# Reshaping a nanobody against a flavin mononucleotide-binding protein

The target is a flavin mononucleotide-binding protein, or possibly one domain of it: MITNLKDNECIHLLANNYVGQLSYIYIERPFIVPMTYFFDKKNSIVGYSEEGHKTKAMRNYRKVSLQVSEKADSNTCNSVLVHGIYEELAGSVAKKYLHDFTEGIKAIILKKEHRDLHCISDFSNKRTQKKIPIVFRITVDEMTGKKITNESL

The starting design is a 122-residue nanobody: QVQLQESGGGLVQAGDSLRLSCTTSGSTSRVSITGWFRQAPGEEREFGASINRSDITYYADSVKGRFTISRDNAKNTVYLQMNSLKAEDTAVYYCAALVDLPGGILSVKIYWGQGTQVTVSS

Folding the sequences together gives this model.
Amino acid sequence: MITNLKDNECIHLLANNYVGQLSYIYIERPFIVPMTYFFDKKNSIVGYSEEGHKTKAMRNYRKVSLQVSEKADSNTCNSVLVHGIYEELAGSVAKKYLHDFTEGIKAIILKKEHRDLHCISDFSNKRTQKKIPIVFRITVDEMTGKKITNESL
Amino acid sequence: QVQLQESGGGLVQAGDSLRLSCTTSGSTSRVSITGWFRQAPGEEREFGASINRSDITYYADSVKGRFTISRDNAKNTVYLQMNSLKAEDTAVYYCAALVDLPGGILSVKIYWGQGTQVTVSS
Repeated sequence: MITNLKDNECIHLLANNYVGQLSYIYIERPFIVPMTYFFDKKNSIVGYSEEGHKTKAMRNYRKVSLQVSEKADSNTCNSVLVHGIYEELAGSVAKKYLHDFTEGIKAIILKKEHRDLHCISDFSNKRTQKKIPIVFRITVDEMTGKKITNESL
Repeated sequence: QVQLQESGGGLVQAGDSLRLSCTTSGSTSRVSITGWFRQAPGEEREFGASINRSDITYYADSVKGRFTISRDNAKNTVYLQMNSLKAEDTAVYYCAALVDLPGGILSVKIYWGQGTQVTVSS
């Protein structure tokens, strides 16, 4: 059975996860890549990236989407789709958002990954500590969710 | 390298309170989050509570309102104050620390203590 998630269920799912599928457009073609993110439980999704194809594309066309899914239990899968607007941050604002990003994700990691000491997903980390990454925010325009429940007795 | 030592466990009656302590040593400046987990016999280890460097706390629903996590940085110690204890709170309580590693923004490792037994008799 497929039903809609309530707004608070969508917020909860986004806030308790840190990996999603980021969709962006480049020259009328959709691209989808995994993204490590932090949701502030309001309207901002924070990420970071090295300069590359996706940052150039999103800088040029700022409408993006993020999909996050999870298994709630053995019979239930939840999925949230976010539509939002990409914005790069600079200066002290970028430093604050990156700090909140890292501290927020670490809390989720401890809570969710406590049994797997070496299985940590960071799709934004590429290489060296010497570069300051591009820190960005996706401001949420619209959020919708679906719940898929397997019916059993 | 981080080492964790739990203390304060024991046998108590239902309705009693107990305070657990977790003292960290070693590379303590790299500890981002300290938390408490518990494991009842035959059960999986479950999250209880955690606290970060900025004193932001998180609680599992099963303990919210009854347990309080706090920190004393001068002693490198994290406390779990457990009030209104129930028989179902009987478990081995483990302290865990999430430690920053070199190599990336989210390069981390989790260290565990040996555990302390809490037994709540009805």

Residues are numbered sequentially along each chain, without an antibody numbering scheme. Every structure and outcome here comes from computer prediction, not measurement.

The nanobody sits against a helix of the target. Its Ile33 and Leu98 pack around the target's Lys106 and Leu110, while its Ser32 and Asp100 make polar contacts with that lysine. The CDR3 loop reaches the target's Phe101 and Tyr48, and the framework meets the target's Lys111, His114 and Arg115.

Each round makes substitutions in the nanobody and compares the result with the parent, the best design so far.

## Leu98 to Ile, Leu106 to Arg and Val108 to Pro

With these three CDR3 substitutions, is binding tightened or loosened? Greatly loosened, by the look of the prediction.

In the parent, Leu98 lies against the target's Lys106, Ile109 and Leu110, Leu106 rests on a largely nonpolar patch around the target's Phe101, and Val108 only grazes the surface. The variant has no reliable pose. Burying arginine or stiffening the loop with proline could be responsible, but the effects cannot be separated.

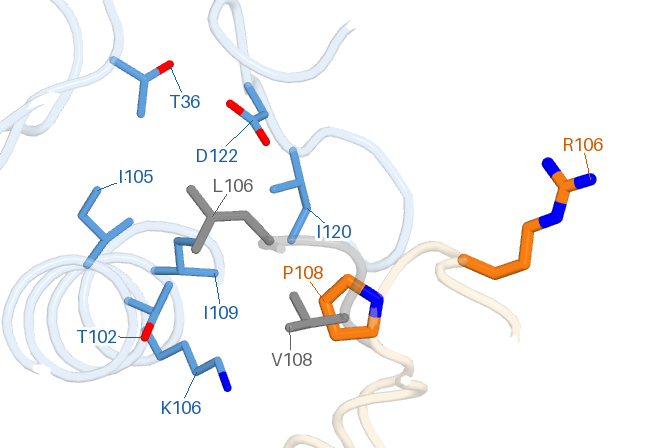
Leu106 to Arg and Val108 to Pro, laid onto the parent's pose near the target's Thr102, Ile105 and Ile109, with old side chains gray, new ones orange and target residues blue. In every panel, a dashed line is a polar contact in that particular model; only those that persist from model to model count as bonds in the text.

## Leu98 to Trp

How does Leu98 to Trp affect recognition of the target? Predicted recognition suffers badly.

Leucine fits against the target's Lys106, Ile109 and Leu110, whereas tryptophan leaves the model unable to place the nanobody with confidence. Both are hydrophobic, so the likely problem is the bulk of the rings.

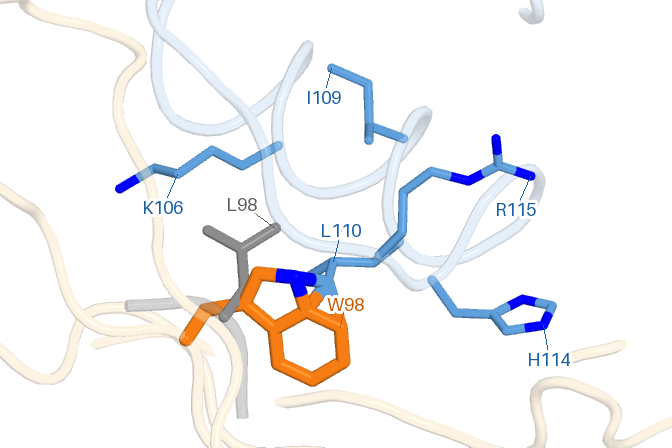
Leu98 to Trp beside the target's Lys106, Ile109 and Leu110.

## Ile110 to Trp

Does Ile110 to Trp make this a weaker binder? Yes, it is predicted to be far weaker.

This CDR3 isoleucine nestles against the target's Leu110 and Leu117. With tryptophan, no convincing complex emerges, which suggests that this nonpolar contact has little room to spare.

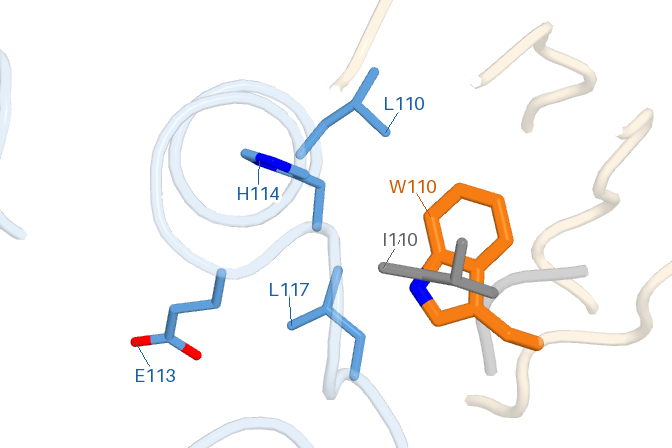
Ile110 to Trp near the target's Leu110, His114 and Leu117.

## Tyr58 to Phe

Is Tyr58 to Phe worth synthesizing for tighter binding? Probably not, as computed binding looks unchanged.

Either ring at this CDR2 position leans on the target's Ala107, so the tyrosine hydroxyl appears to add little. The parent stays.

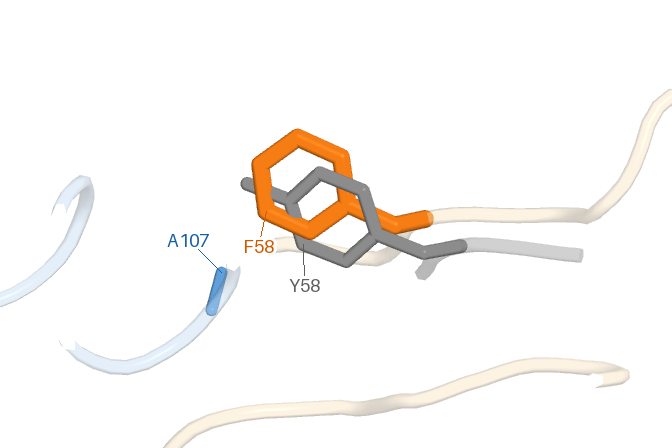
Tyr58 to Phe against the target's Ala107.

## Ser32 to Trp

Does Ser32 to Trp tighten or loosen binding? It loosens it sharply, according to the model.

This small CDR1 residue touches the target's Lys106 and forms a hydrogen bond with it. Tryptophan cannot accept that bond and probably crowds the helix. The pose becomes uncertain.

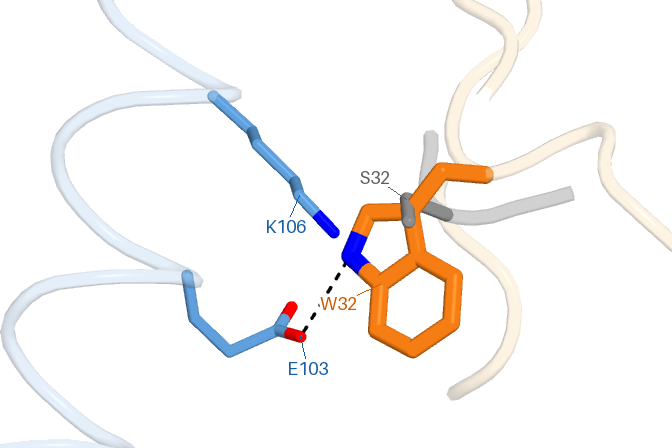
Ser32 to Trp near the target's Glu103 and Lys106.

## Ser32 to Phe

What does Ser32 to Phe do to recognition? Modelled recognition falls steeply.

The serine's contact with the target's Lys106 again gives way to a complex that cannot be confidently placed. Two aromatic residues with the same result suggest that space is tight here.

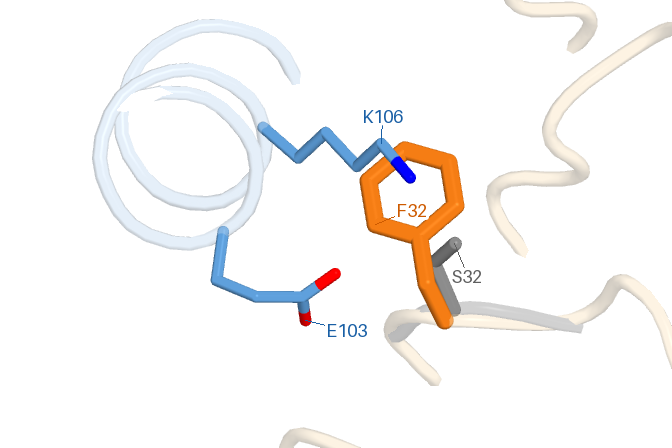
Ser32 to Phe, overlaid on the parent's pose beside the target's Glu103 and Lys106.

## Leu98 to Arg

Does Leu98 to Arg weaken binding? Yes, the expected loss is large.

Arginine would put a long, positively charged side chain where leucine meets the target's Ile109 and Leu110, right beside its positive Lys106. No dependable pose results. Taken with the tryptophan variant, this suggests that the position needs something compact and nonpolar.

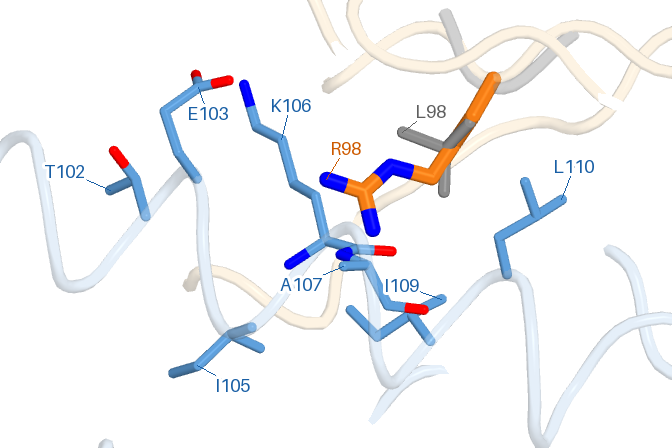
Leu98 to Arg, set on the parent's pose among the target's Lys106, Ile109 and Leu110.

## Leu106 to Ile

Would Leu106 to Ile be worth making for a tighter grip? Probably not, since predicted binding is about the same.

Isoleucine keeps the packing on the target's Phe101, Thr102 and Ile105, and loses the contact with Asp122. The patch seems to tolerate a different branching pattern at the same size and hydrophobicity. The parent is retained.

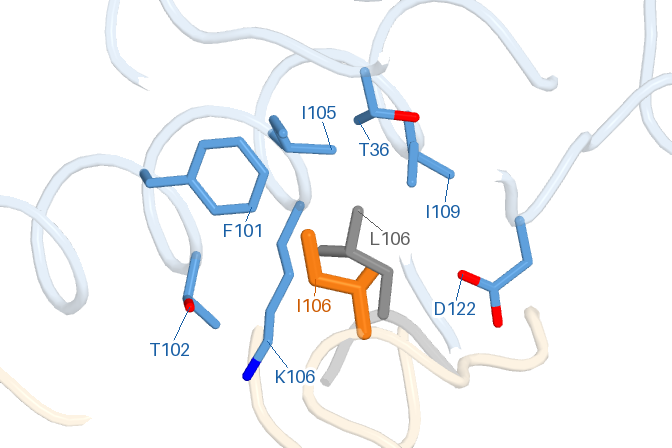
Leu106 to Ile by the target's Phe101, Thr102, Ile105 and Asp122.

## Leu106 to Thr

With Leu106 to Thr, is binding tighter or looser? Looser, going by the prediction.

Threonine leaves the target's Phe101, Thr102 and Ile105 for its Ile109 and Ile120, and forms a hydrogen bond to the backbone of its Asp122. The nanobody's Val108 also picks up the target's Ile109, but Ser32 loses its bond to the target's Lys106. The new contacts apparently do not repay the loss of the original packing.

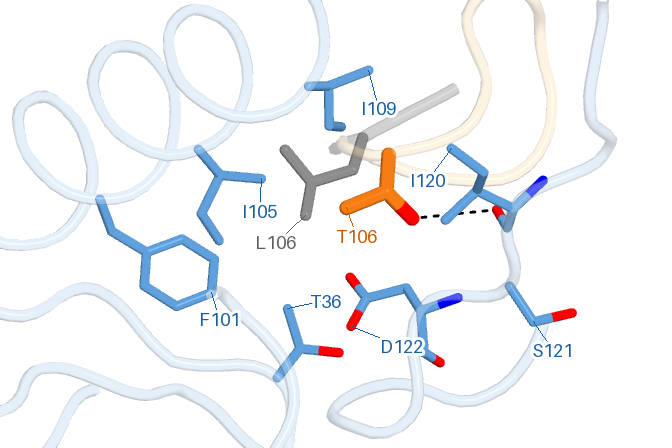
Leu106 to Thr near the target's Ile109, Ile120 and Asp122.

## Val108 to Glu

How does recognition respond to Val108 to Glu? It deteriorates severely in the model.

Valine only brushes the target's Lys106, Leu117 and Ile120, yet glutamate leaves no trustworthy pose. Such light contacts do not explain the size of the effect. A charge may be costly beside those nonpolar residues, or may disturb CDR3 itself.

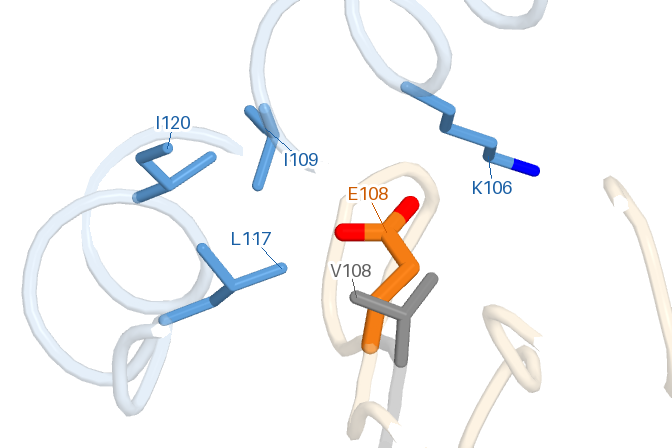
Val108 to Glu near the target's Lys106, Leu117 and Ile120.

## Arg53 to Asp, Tyr58 to Phe and Ile105 to Val

Do these three substitutions make a weaker binder? Yes, computed binding is weaker.

In CDR2, Arg53 sits near the target's positive Lys106, but Asp53 ends up near its negative Glu103, trading one like-charge pairing for another. Phe58 still touches the target's Ala107. In CDR3, the shorter Val105 keeps the target's Tyr48 but loses its Leu98 and Thr102.

New contacts, including a salt bridge from the nanobody's Lys109 to the target's Asp116, do not compensate. Since Phe58 was neutral alone, suspicion falls on the other two.

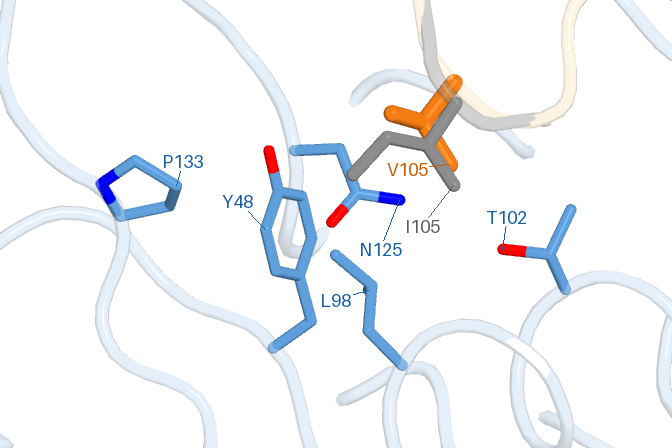
Ile105 to Val beside the target's Tyr48, Leu98 and Thr102.

## Ser50 to Ala, Arg53 to Ser and Leu106 to Met

Is this trio worth synthesizing for tighter binding? No, it is expected to bind worse.

Position 50 in CDR2 skims the target's Leu110 either way. Ser53 removes the like-charge pairing and just reaches the target's Glu103. Met106 keeps only the target's Ile105 from leucine's contacts, and the nanobody's Ile33 loses the target's Lys106. Thinner packing is a plausible cause, though no substitution is isolated.

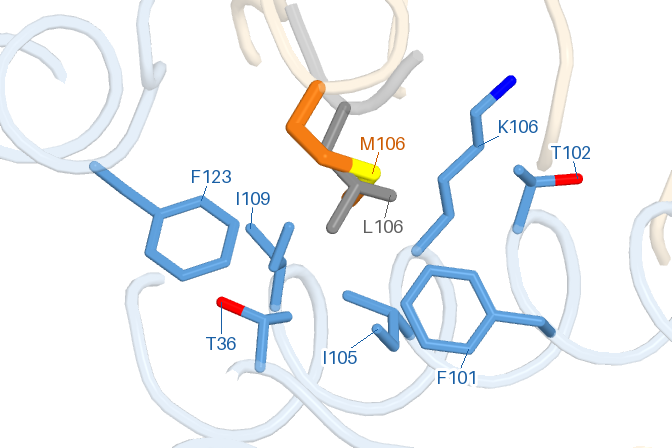
Leu106 to Met near the target's Phe101, Thr102 and Ile105.

## Tyr58 to Asp

With Tyr58 to Asp, does binding tighten or loosen? It tightens, by the look of the model.

Tyrosine rests on the target's Ala107, while aspartate packs against its Lys111 and forms a salt bridge with it. That charge pair seems more valuable than the contact either aromatic ring offered. This variant becomes the parent.

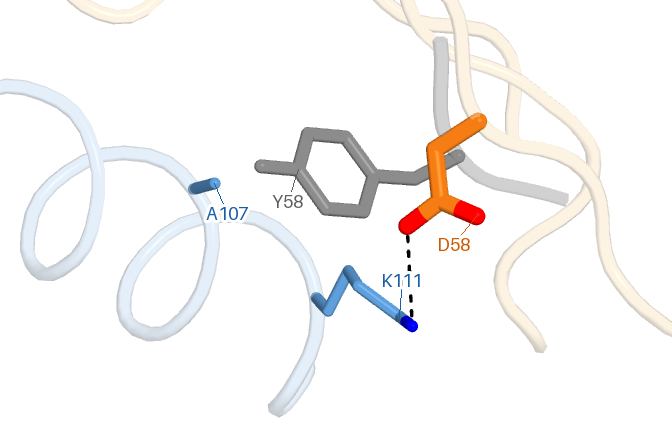
Tyr58 to Asp by the target's Ala107 and Lys111.

## Ser32 to Ala, Asn52 to Thr and Leu106 to Phe

What effect do these three have on recognition? Recognition is predicted to suffer.

Ala32 gives up serine's hydrogen bond to the target's Lys106. In CDR2, Thr52 turns a glancing contact with the target's Glu103 into packing and a hydrogen bond. Phe106 keeps leucine's patch and adds the target's Thr36. The nanobody's Arg45 and Ser54 also gain bonds, to the target's His114 and His99.

Losing the serine may outweigh these gains, but it is not tested alone. The parent stays.

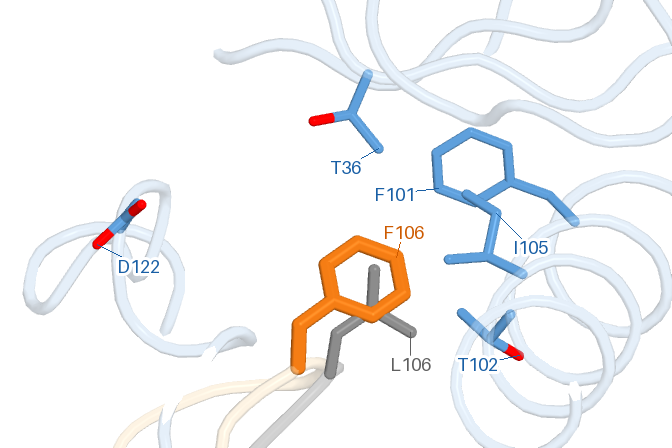
Leu106 to Phe among the target's Thr36, Phe101, Thr102 and Ile105.

## Ser50 to Glu, Gly103 to Gln and Gly104 to Asp

Does this combination weaken binding? No, modelled binding is essentially unchanged.

Glu50 lies near the target's Ala107, Leu110 and Lys111 without engaging them firmly. Neither CDR3 glycine holds a steady contact, and nor does Gln103. Asp104 forms a salt bridge with the target's Arg127, but any benefit may be offset by replacing flexible glycines. None of the three is kept.

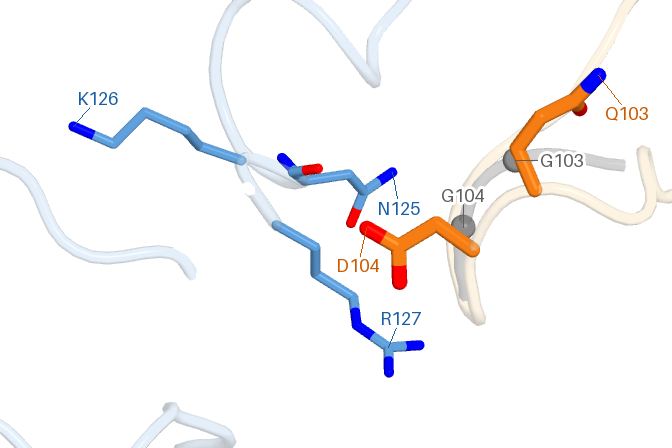
Gly103 to Gln and Gly104 to Asp near the target's Asn125, Lys126 and Arg127.

## Ile33 to Val, Asp100 to Phe and Gly104 to Asn

Is this variant worth making in pursuit of tighter binding? No, its predicted binding is far worse.

In the parent, Ile33 in CDR1 packs on the target's Lys106, Ala107 and Leu110, Asp100 in CDR3 pairs with that lysine's charge, and Gly104 has no lasting contact. The variant finds no convincing pose. Replacing the salt bridge with a bulky ring is the likeliest cause, although the other substitutions could contribute.

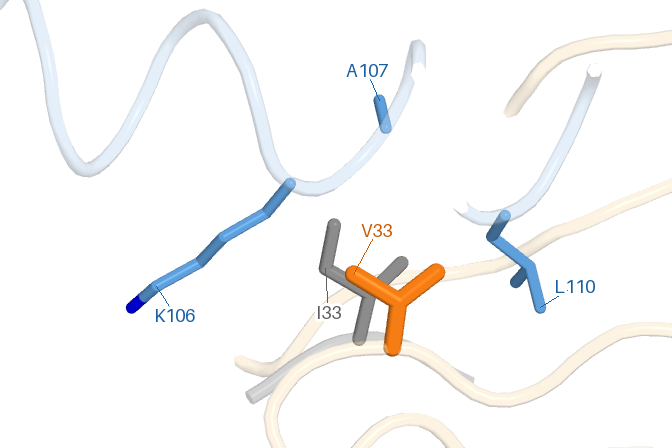
Ile33 to Val beside the target's Lys106, Ala107 and Leu110.

## Ile33 to Val, Asn52 to Thr and Leu106 to Phe

With these three together, is binding tightened or loosened? Tightened, the prediction suggests.

Val33 keeps isoleucine's contacts, and Thr52 again packs and hydrogen-bonds with the target's Glu103. Phe106 extends leucine's patch to the target's Lys106 and Ile120. The pose shifts, so that the nanobody's Ser54 also bonds to Glu103 and its Arg45 pairs with the target's Glu113. Meanwhile, Ser32 loses its hydrogen bond and the nanobody's Leu98 leaves the target's Ile109.

Thr52 and Phe106 fared worse alongside Ala32, so their value appears to depend on their neighbors, and the serine's bond alone cannot explain the difference. All three substitutions enter the parent.

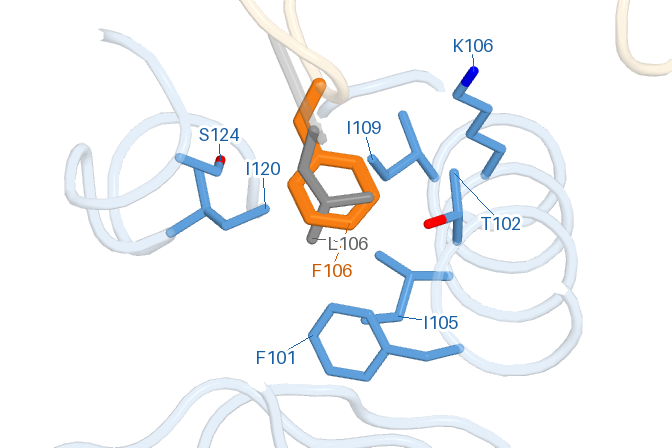
Leu106 to Phe among the target's Phe101, Thr102, Ile105, Lys106 and Ile120.

## Lys109 to Glu

How does Lys109 to Glu change recognition? Computed recognition improves.

This CDR3 position hardly touches the target, passing near its His114 as lysine and its Leu117 as glutamate. The larger changes lie in the framework. Phe37 moves from the target's Glu113 to His114, Glu44 forms a salt bridge with the target's Arg115, and Arg45 trades its Glu113 bridge for a backbone hydrogen bond with Arg115. Phe106 loses the target's Ile120.

The gain therefore looks indirect, perhaps because a less positive nanobody settles better against this basic surface. The substitution is kept.

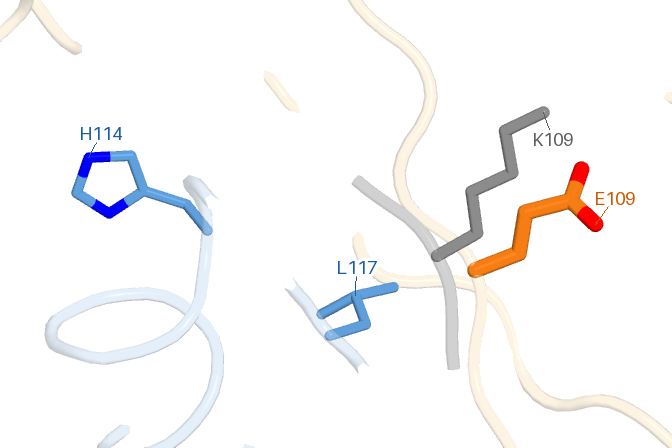
Lys109 to Glu near the target's His114 and Leu117.

## The resulting design

The best design overall carries Ile33 to Val, Asn52 to Thr, Tyr58 to Asp, Leu106 to Phe and Lys109 to Glu: QVQLQESGGGLVQAGDSLRLSCTTSGSTSRVSVTGWFRQAPGEEREFGASITRSDITDYADSVKGRFTISRDNAKNTVYLQMNSLKAEDTAVYYCAALVDLPGGIFSVEIYWGQGTQVTVSS

It is predicted to bind far better than the start, with a confidently modelled interface.

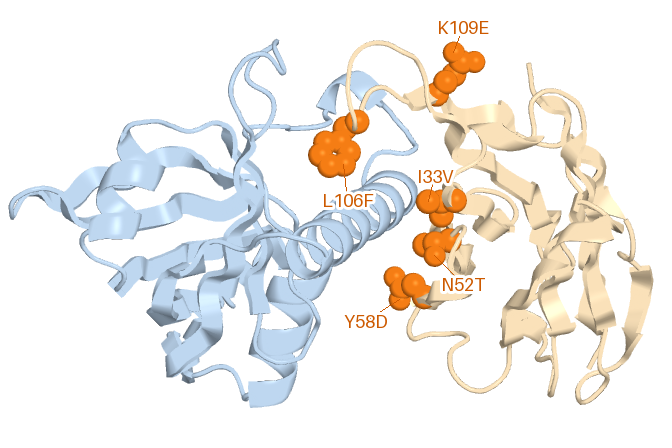
The final complex, with the target pale blue, the nanobody pale orange and side chains that differ from the start as orange spheres.

## What this target wants

The predictions favor compact nonpolar side chains at nanobody positions 33, 98 and 110, covering the target's Lys106, Ala107, Leu110 and Leu117. Position 106 suits leucine, isoleucine or, with suitable neighbors, phenylalanine against the patch around the target's Phe101. The nanobody's Ile105 holds the target's Tyr48, and its framework Phe37, Phe47 and Trp112 pack along the target's Leu110, Lys111 and His114.

Around this core, they favor acidic partners for the target's positive charges: Asp100 for Lys106, Asp58 for Lys111 and Glu44 for Arg115. The hydroxyl-bearing Thr52 and Ser54 serve the target's Glu103, and glutamate is preferred over lysine at nanobody position 109.

They disfavor aromatic rings at nanobody position 32, tryptophan at 98 or 110, arginine at 98, glutamate at 108 and threonine at 106. An added hydrogen bond or salt bridge does not guarantee better predicted binding, especially when nonpolar packing is lost along the way.